The target is a DUF4325 domain-containing protein from Pedobacter kyungheensis.

Target sequence: MDMRFTITVSLQGPGEKKTTYGRFCIGDDKNIAMEIFSRLSGKPENDSGFALIMEFFEEVMGLPVPCGRLYCALGELKENIAFISKEIFRIANLENKDIAPLS

Starting nanobody, numbered sequentially along the chain: QVQLVESGGGLVQVGGSLRLSCVVSGSDFATKLVGWYRQAPGKRREMVADILYPSFTDYAGSVKGRFTISRDNAKKTSYLQMNNVKPEDTGVYYCRLLGIKEYWGQGTQVTVSS

All structures and outcomes here are computed, not measured, with each effect coming from a comparison of predicted interfaces.

## Design 1: Leu33→Lys and Asp50→Asn

Carrying Leu33→Lys and Asp50→Asn, the binder is probably a far weaker binder than the running best, here the starting sequence. Leu33, in CDR1, rests against the target's helical Met34 and Glu35, while Asp50, in CDR2, only grazes target Asn31 and Met34. The variant has no reliable docked structure. Burying a charge beside methionine may be costly, but the two changes cannot be separated.

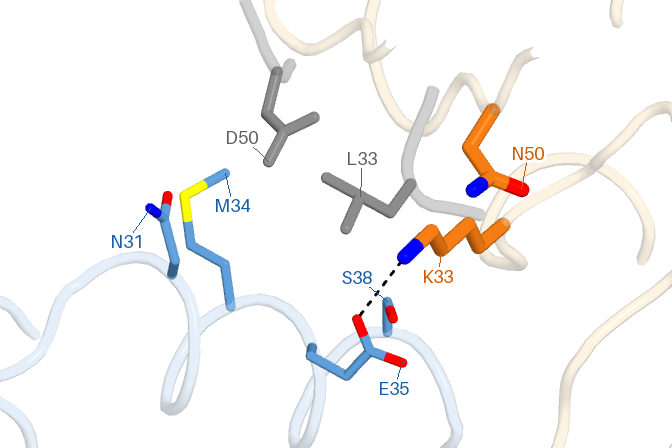
Leu33→Lys and Asp50→Asn near target Asn31, Met34 and Glu35, with old side chains gray, new ones orange and target residues blue. Throughout, dashed lines are the polar contacts of just the one model drawn; a bond that most other predictions lack is treated as absent in the text.

## Design 2: Ile51→Ala

Under Ile51→Ala, the predicted affinity moves sharply downward. Ile51 only brushes target Met34, so direct contacts do not explain why the complex becomes uncertain. Its bulk may support CDR2 from within the nanobody.

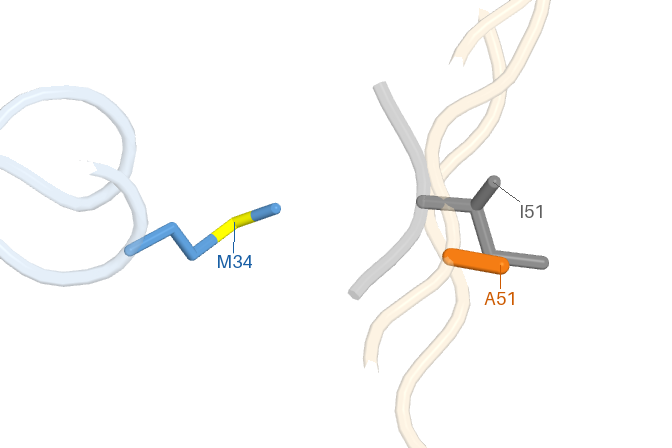
Ile51→Ala beside target Met34.

## Design 3: Leu52→Trp

The Leu52→Trp variant is predicted to engage the target far less strongly than the running best. Leu52 nestles among target Met34, Phe37, Ser38 and Phe56, a largely hydrophobic patch. Tryptophan gives no convincing fit, perhaps because its double ring is too large.

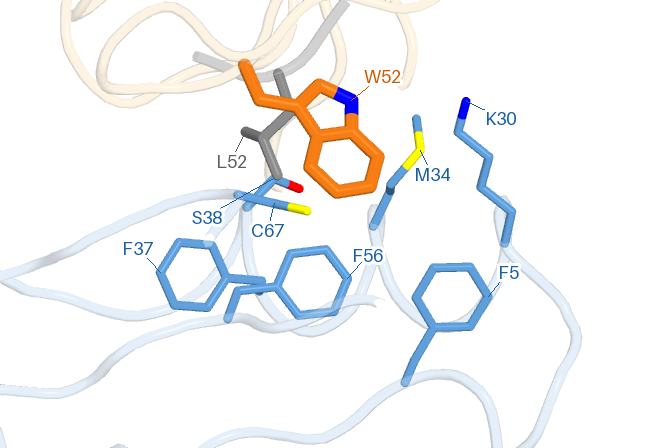
Leu52→Trp among target Met34, Phe37, Ser38 and Phe56.

## Design 4: Thr31→Lys

Thr31→Lys is likely a major setback. Thr31, in CDR1, touches target Pro44 and Leu70, and with lysine the binder's placement becomes uncertain. A positive charge may suit neither these nonpolar partners nor the neighbouring target Lys43.

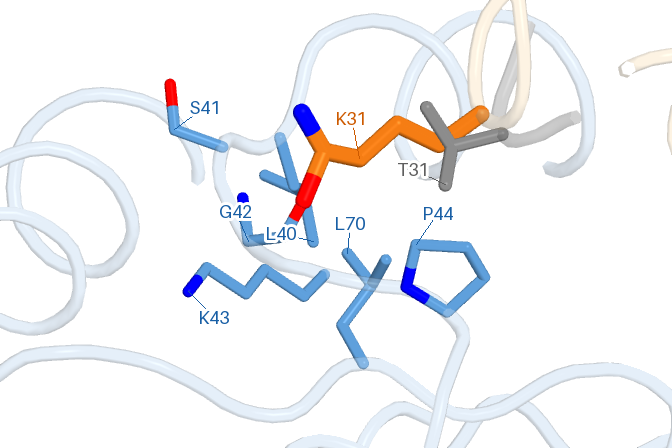
Thr31→Lys near target Lys43, Pro44 and Leu70.

## Design 5: Asp50→Tyr and Phe56→Val

If Asp50→Tyr and Phe56→Val are made, binding is likely to be much poorer. The binder's Phe56, in CDR2, spans target Phe5, Lys30, Met34, Phe56 and Cys67, whereas Asp50 is marginal. No dependable complex emerges. Valine may leave a cavity, or tyrosine may crowd the target helix.

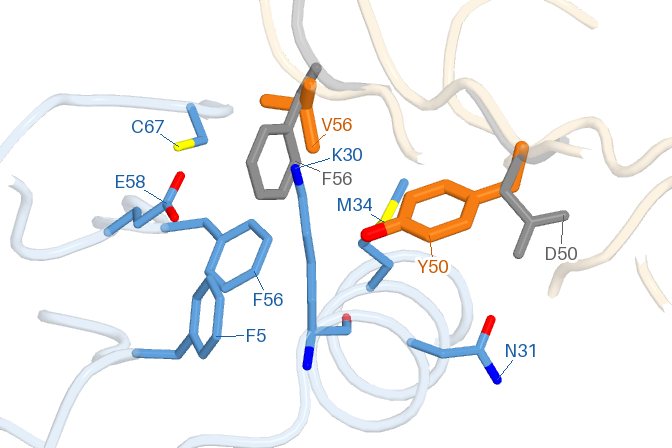
Asp50→Tyr and Phe56→Val, laid onto the earlier pose near target Lys30, Met34 and Phe56.

## Design 6: Leu33→Tyr

Carrying Leu33→Tyr, the nanobody is probably a much weaker binder than the running best. Leucine's packing against target Met34 and Glu35 gives way to an uncertain complex. The space against this helix may favor a compact aliphatic side chain over a long, polar-tipped one.

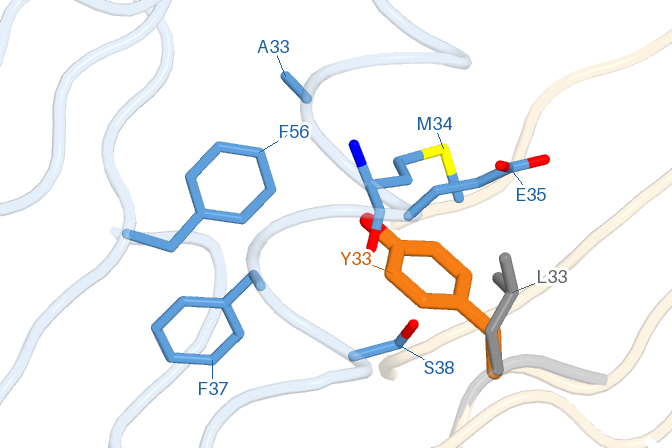
Leu33→Tyr, laid onto the earlier pose near target Met34 and Glu35.

## Design 7: Leu98→Tyr

Under Leu98→Tyr, the computed affinity drops steeply. Leu98, in CDR3, lies against target Glu35 and Arg39, whose side chains offer nonpolar stems beneath their charged tips. The variant does not dock reliably, so a rigid ring may fit these stems poorly.

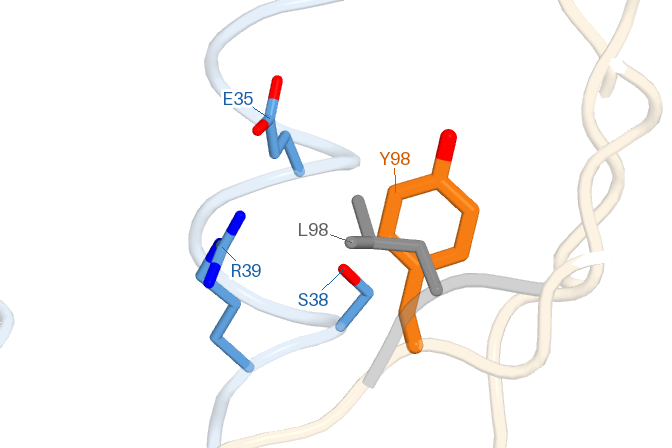
Leu98→Tyr beside target Glu35, Ser38 and Arg39.

## Design 8: Tyr53→Leu and Phe56→Asn

The variant with Tyr53→Leu and Phe56→Asn is modelled to engage the target much less strongly than the running best. Tyr53, in CDR2, covers target Gly68, and binder Phe56 fills the mostly hydrophobic site around target Met34. No trustworthy arrangement remains. Small, polar asparagine is a plausible cause, though neither change is tested alone.

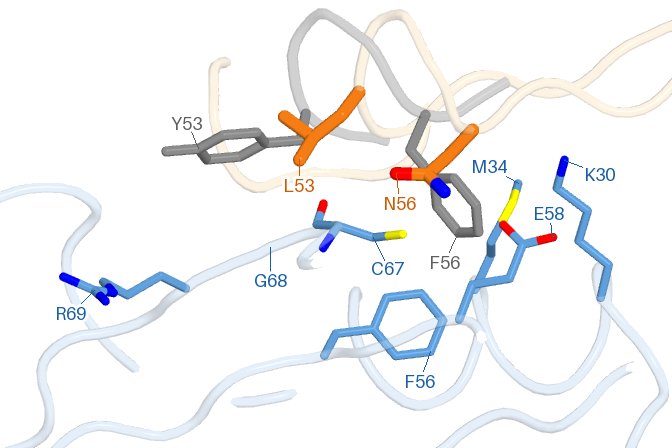
Tyr53→Leu and Phe56→Asn near target Met34, Phe56, Cys67 and Gly68.

## Design 9: Tyr53→Lys

Tyr53→Lys is likely a severe setback. Tyrosine lies over target Gly68, where the lack of a side chain exposes the strand's backbone, and lysine yields no settled complex. Its positive charge may be unwelcome near target Arg69.

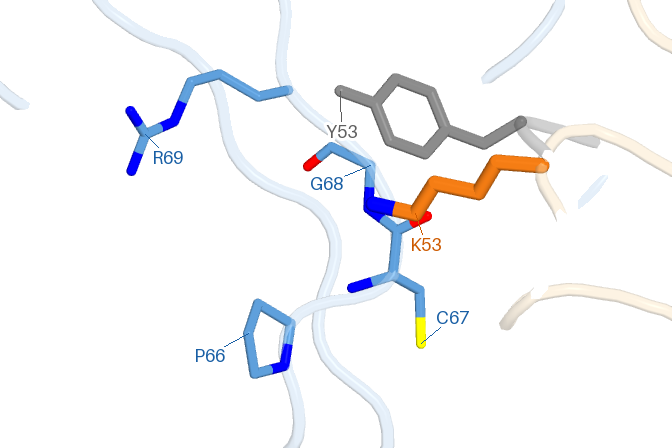
Tyr53→Lys, laid onto the earlier pose near target Cys67, Gly68 and Arg69.

## Design 10: Thr31→Glu and Asp58→Tyr

If Thr31→Glu and Asp58→Tyr are made, binding is likely to be comparable. Glu31 gives up threonine's contacts with target Pro44 and Leu70 and finds no stable partner. Tyr58, in CDR2, keeps aspartate's contact with target Lys30 and adds Asn31, while binder Phe56 loses target Phe5. Gains and losses may cancel, and the starting sequence remains the running best.

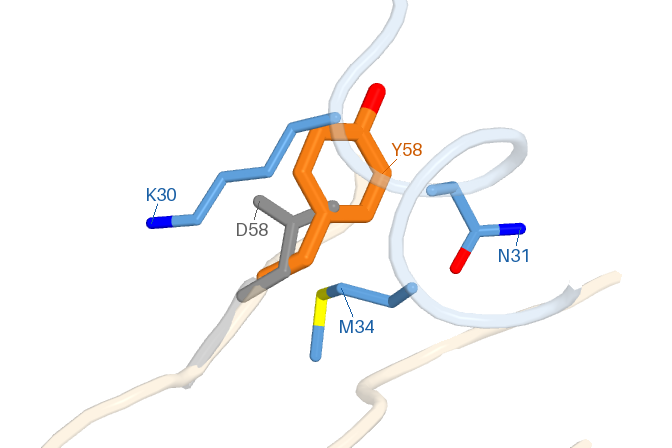
Asp58→Tyr beside target Lys30, Asn31 and Met34.

## Design 11: Thr31→Leu

Carrying Thr31→Leu, the nanobody is probably a stronger binder than the running best. Leucine retains target Pro44 and Leu70 and also reaches Gly42 and Lys43, plausibly covering more of this loop without bringing a charge. Elsewhere, binder Phe56 gains target Glu58, binder Asp58 gains target Met34, and binder Tyr53 leaves target Gly68. Leu31 is carried forward.

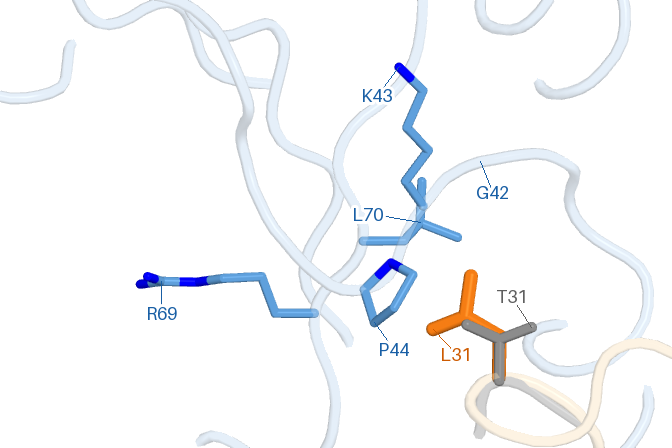
Thr31→Leu against target Gly42, Lys43, Pro44 and Leu70.

## Design 12: Ala30→Leu and Phe56→Tyr

Under Ala30→Leu and Phe56→Tyr, the predicted affinity moves upward. Leu30, in CDR1, touches target Pro44 just as alanine does. Tyr56 keeps the ring's packing with target Lys30, Met34, Phe56, Glu58 and Cys67, loses Phe5, and adds a hydrogen bond to Glu58. Meanwhile, binder Leu52 loses target Met34, and binder Asp50 comes near the like-charged target Glu35.

The hydrogen bond is an appealing explanation, but a larger side chain on the proline could also help. Both changes are carried forward.

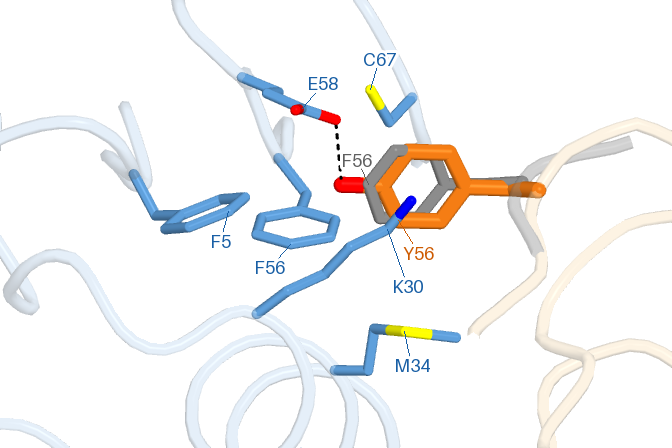
Phe56→Tyr among target Lys30, Met34, Phe56, Glu58 and Cys67.

## Design 13: Arg96→Ile and Ile100→Phe

The variant with Arg96→Ile and Ile100→Phe is expected to engage the target far less strongly than the running best. In CDR3, Arg96 forms a salt bridge with target Glu35, despite lying near target Arg39, and Ile100 touches target Ser41. The variant finds no reliable placement. Losing the salt bridge may outweigh any relief of repulsion, though the added ring could also be responsible.

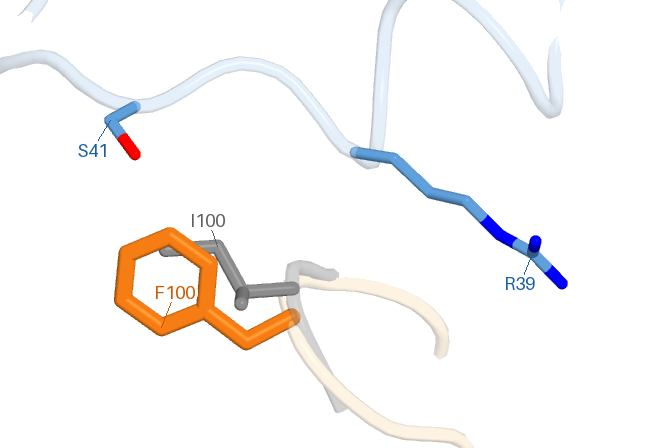
Ile100→Phe, laid onto the earlier pose near target Arg39 and Ser41.

## Design 14: Tyr53→Ile

Tyr53→Ile is likely a wash. In the running best, Tyr53 now rests on target Cys67 and Gly68, whereas isoleucine only skims Cys67. Tyrosine's packing here therefore seems to contribute little, and the change is not kept.

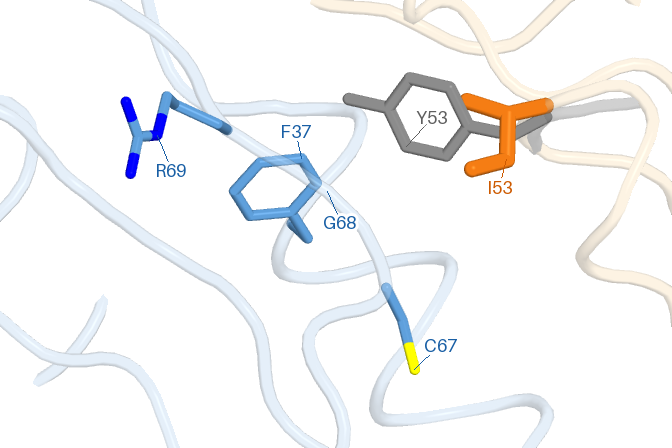
Tyr53→Ile near target Phe37, Cys67 and Gly68.

## Design 15: Leu98→Ala

If Leu98→Ala is made, binding is likely to be far poorer. A methyl group can hardly replace leucine's reach across target Glu35 and Arg39, and the complex becomes uncertain. With both tyrosine and alanine faring badly, this position appears to need a particular size and shape.

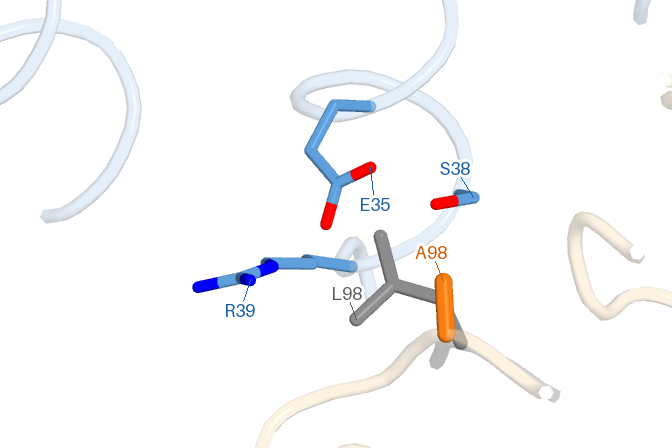
Leu98→Ala beside target Glu35, Ser38 and Arg39.

## Design 16: Leu98→Phe and Ile100→Val

Carrying Leu98→Phe and Ile100→Val, the nanobody is probably a far weaker binder than the running best. The changes alter the contacts with target Glu35 and Arg39 and with target Ser41, respectively, and no credible complex results. This fits a poor tolerance for rings at binder position 98, although valine may share the blame.

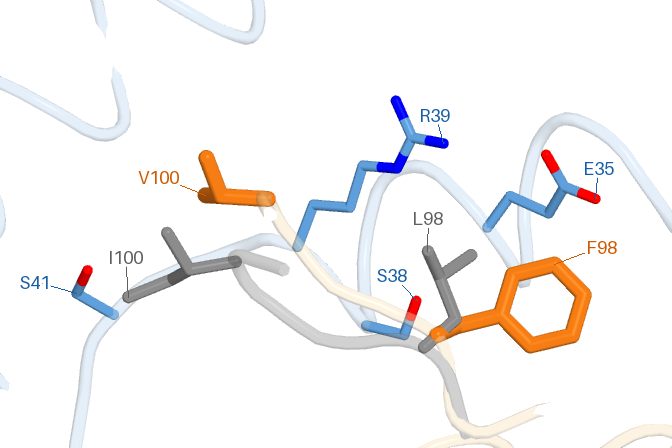
Leu98→Phe and Ile100→Val, laid onto the earlier pose near target Glu35, Arg39 and Ser41.

## Design 17: Asp58→Pro

Under Asp58→Pro, the modelled affinity falls sharply. Asp58 lies against target Lys30, and the proline variant docks unreliably. Since design 10 tolerates tyrosine here, the lost charge is an unlikely explanation. Proline may instead distort the backbone beside binder Thr57, which hydrogen-bonds to the same lysine.

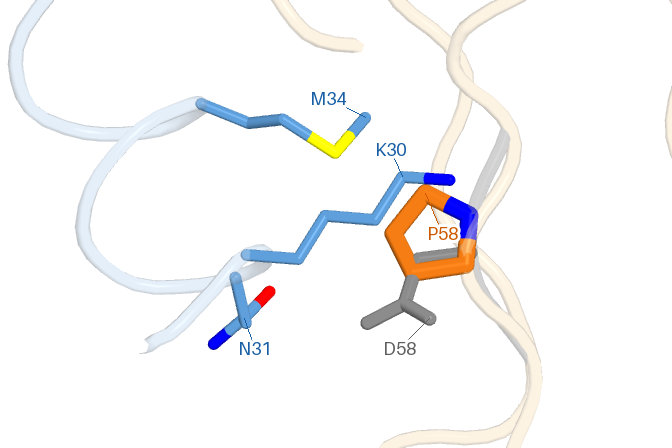
Asp58→Pro near target Lys30, Asn31 and Met34.

## Design 18: Tyr53→Phe

The Tyr53→Phe variant is predicted to engage the target more strongly than the running best. The ring keeps target Cys67 and Gly68 and adds target Phe37 and Phe56. Next door, binder Leu52 regains target Met34 and releases target Phe56. Without its hydroxyl, the ring can presumably settle into an aromatic cluster that isoleucine does not reach. Phe53 is carried forward.

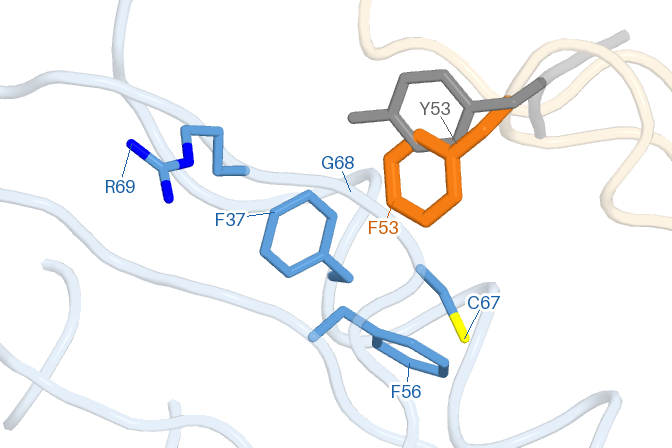
Tyr53→Phe against target Phe37, Phe56, Cys67 and Gly68.

## Design 19: Thr57→Ile and Leu98→Ala

Thr57→Ile with Leu98→Ala is likely a large setback. Thr57 makes a backbone hydrogen bond to target Lys30, while Leu98 adjoins target Glu35 and Arg39 and now makes a backbone hydrogen bond to Ser38. The variant has no dependable bound structure. Leu98→Ala alone is damaging in design 15, so little can be concluded about Thr57→Ile.

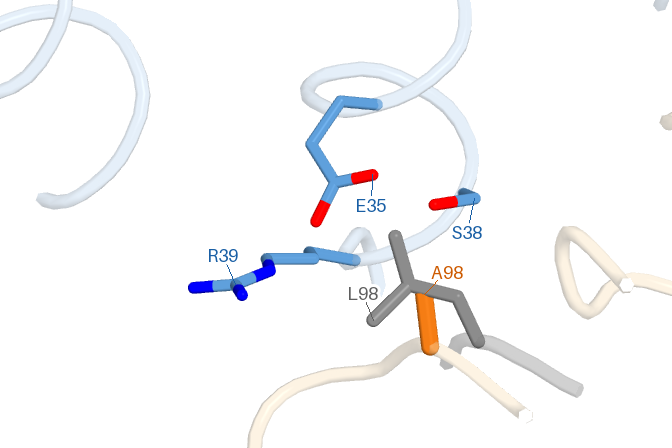
Leu98→Ala near target Glu35, Ser38 and Arg39.

## What the target wants from a binder

The best overall is design 18, carrying Ala30→Leu, Thr31→Leu, Tyr53→Phe and Phe56→Tyr. It is predicted to bind far better than the starting nanobody, with a confidently modelled interface.

Final sequence: QVQLVESGGGLVQVGGSLRLSCVVSGSDFLLKLVGWYRQAPGKRREMVADILFPSYTDYAGSVKGRFTISRDNAKKTSYLQMNNVKPEDTGVYYCRLLGIKEYWGQGTQVTVSS

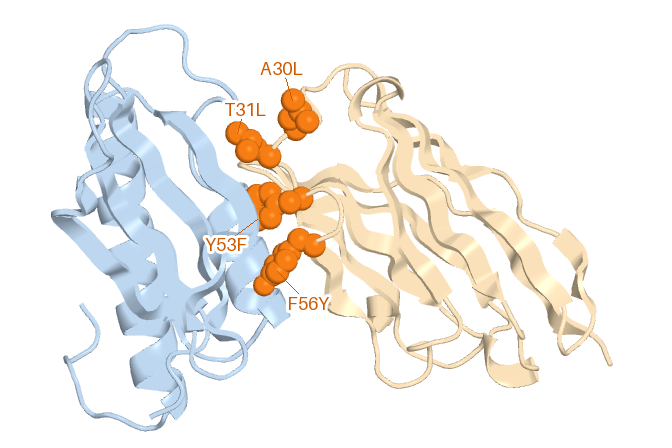
The final complex, with the target pale blue, the binder pale orange and side chains that differ from the start as orange spheres.

The predictions favor hydrophobic CDR2 side chains on the patch formed by target Met34, Phe37, Phe56 and Cys67. The binder does best with leucine at 52, phenylalanine at 53 and a ring at 56, where tyrosine can also hydrogen-bond to target Glu58. In CDR1, they favor leucine at 31 against target Pro44 and Leu70, and leucine at 30 is compatible.

Along the target helix, they favor keeping binder Leu33 and Leu98 for their fit, and probably Arg96 for its salt bridge to target Glu35. Binder Ile51 and the backbone around positions 57 and 58 also appear worth preserving.

The changes the predictions disfavor are lysine at binder positions 31 or 53, bulky rings at 33, 52 or 98, alanine at 51 or 98, and proline at 58. Small side chains at 56 also look unfavorable, though that evidence comes only from paired changes.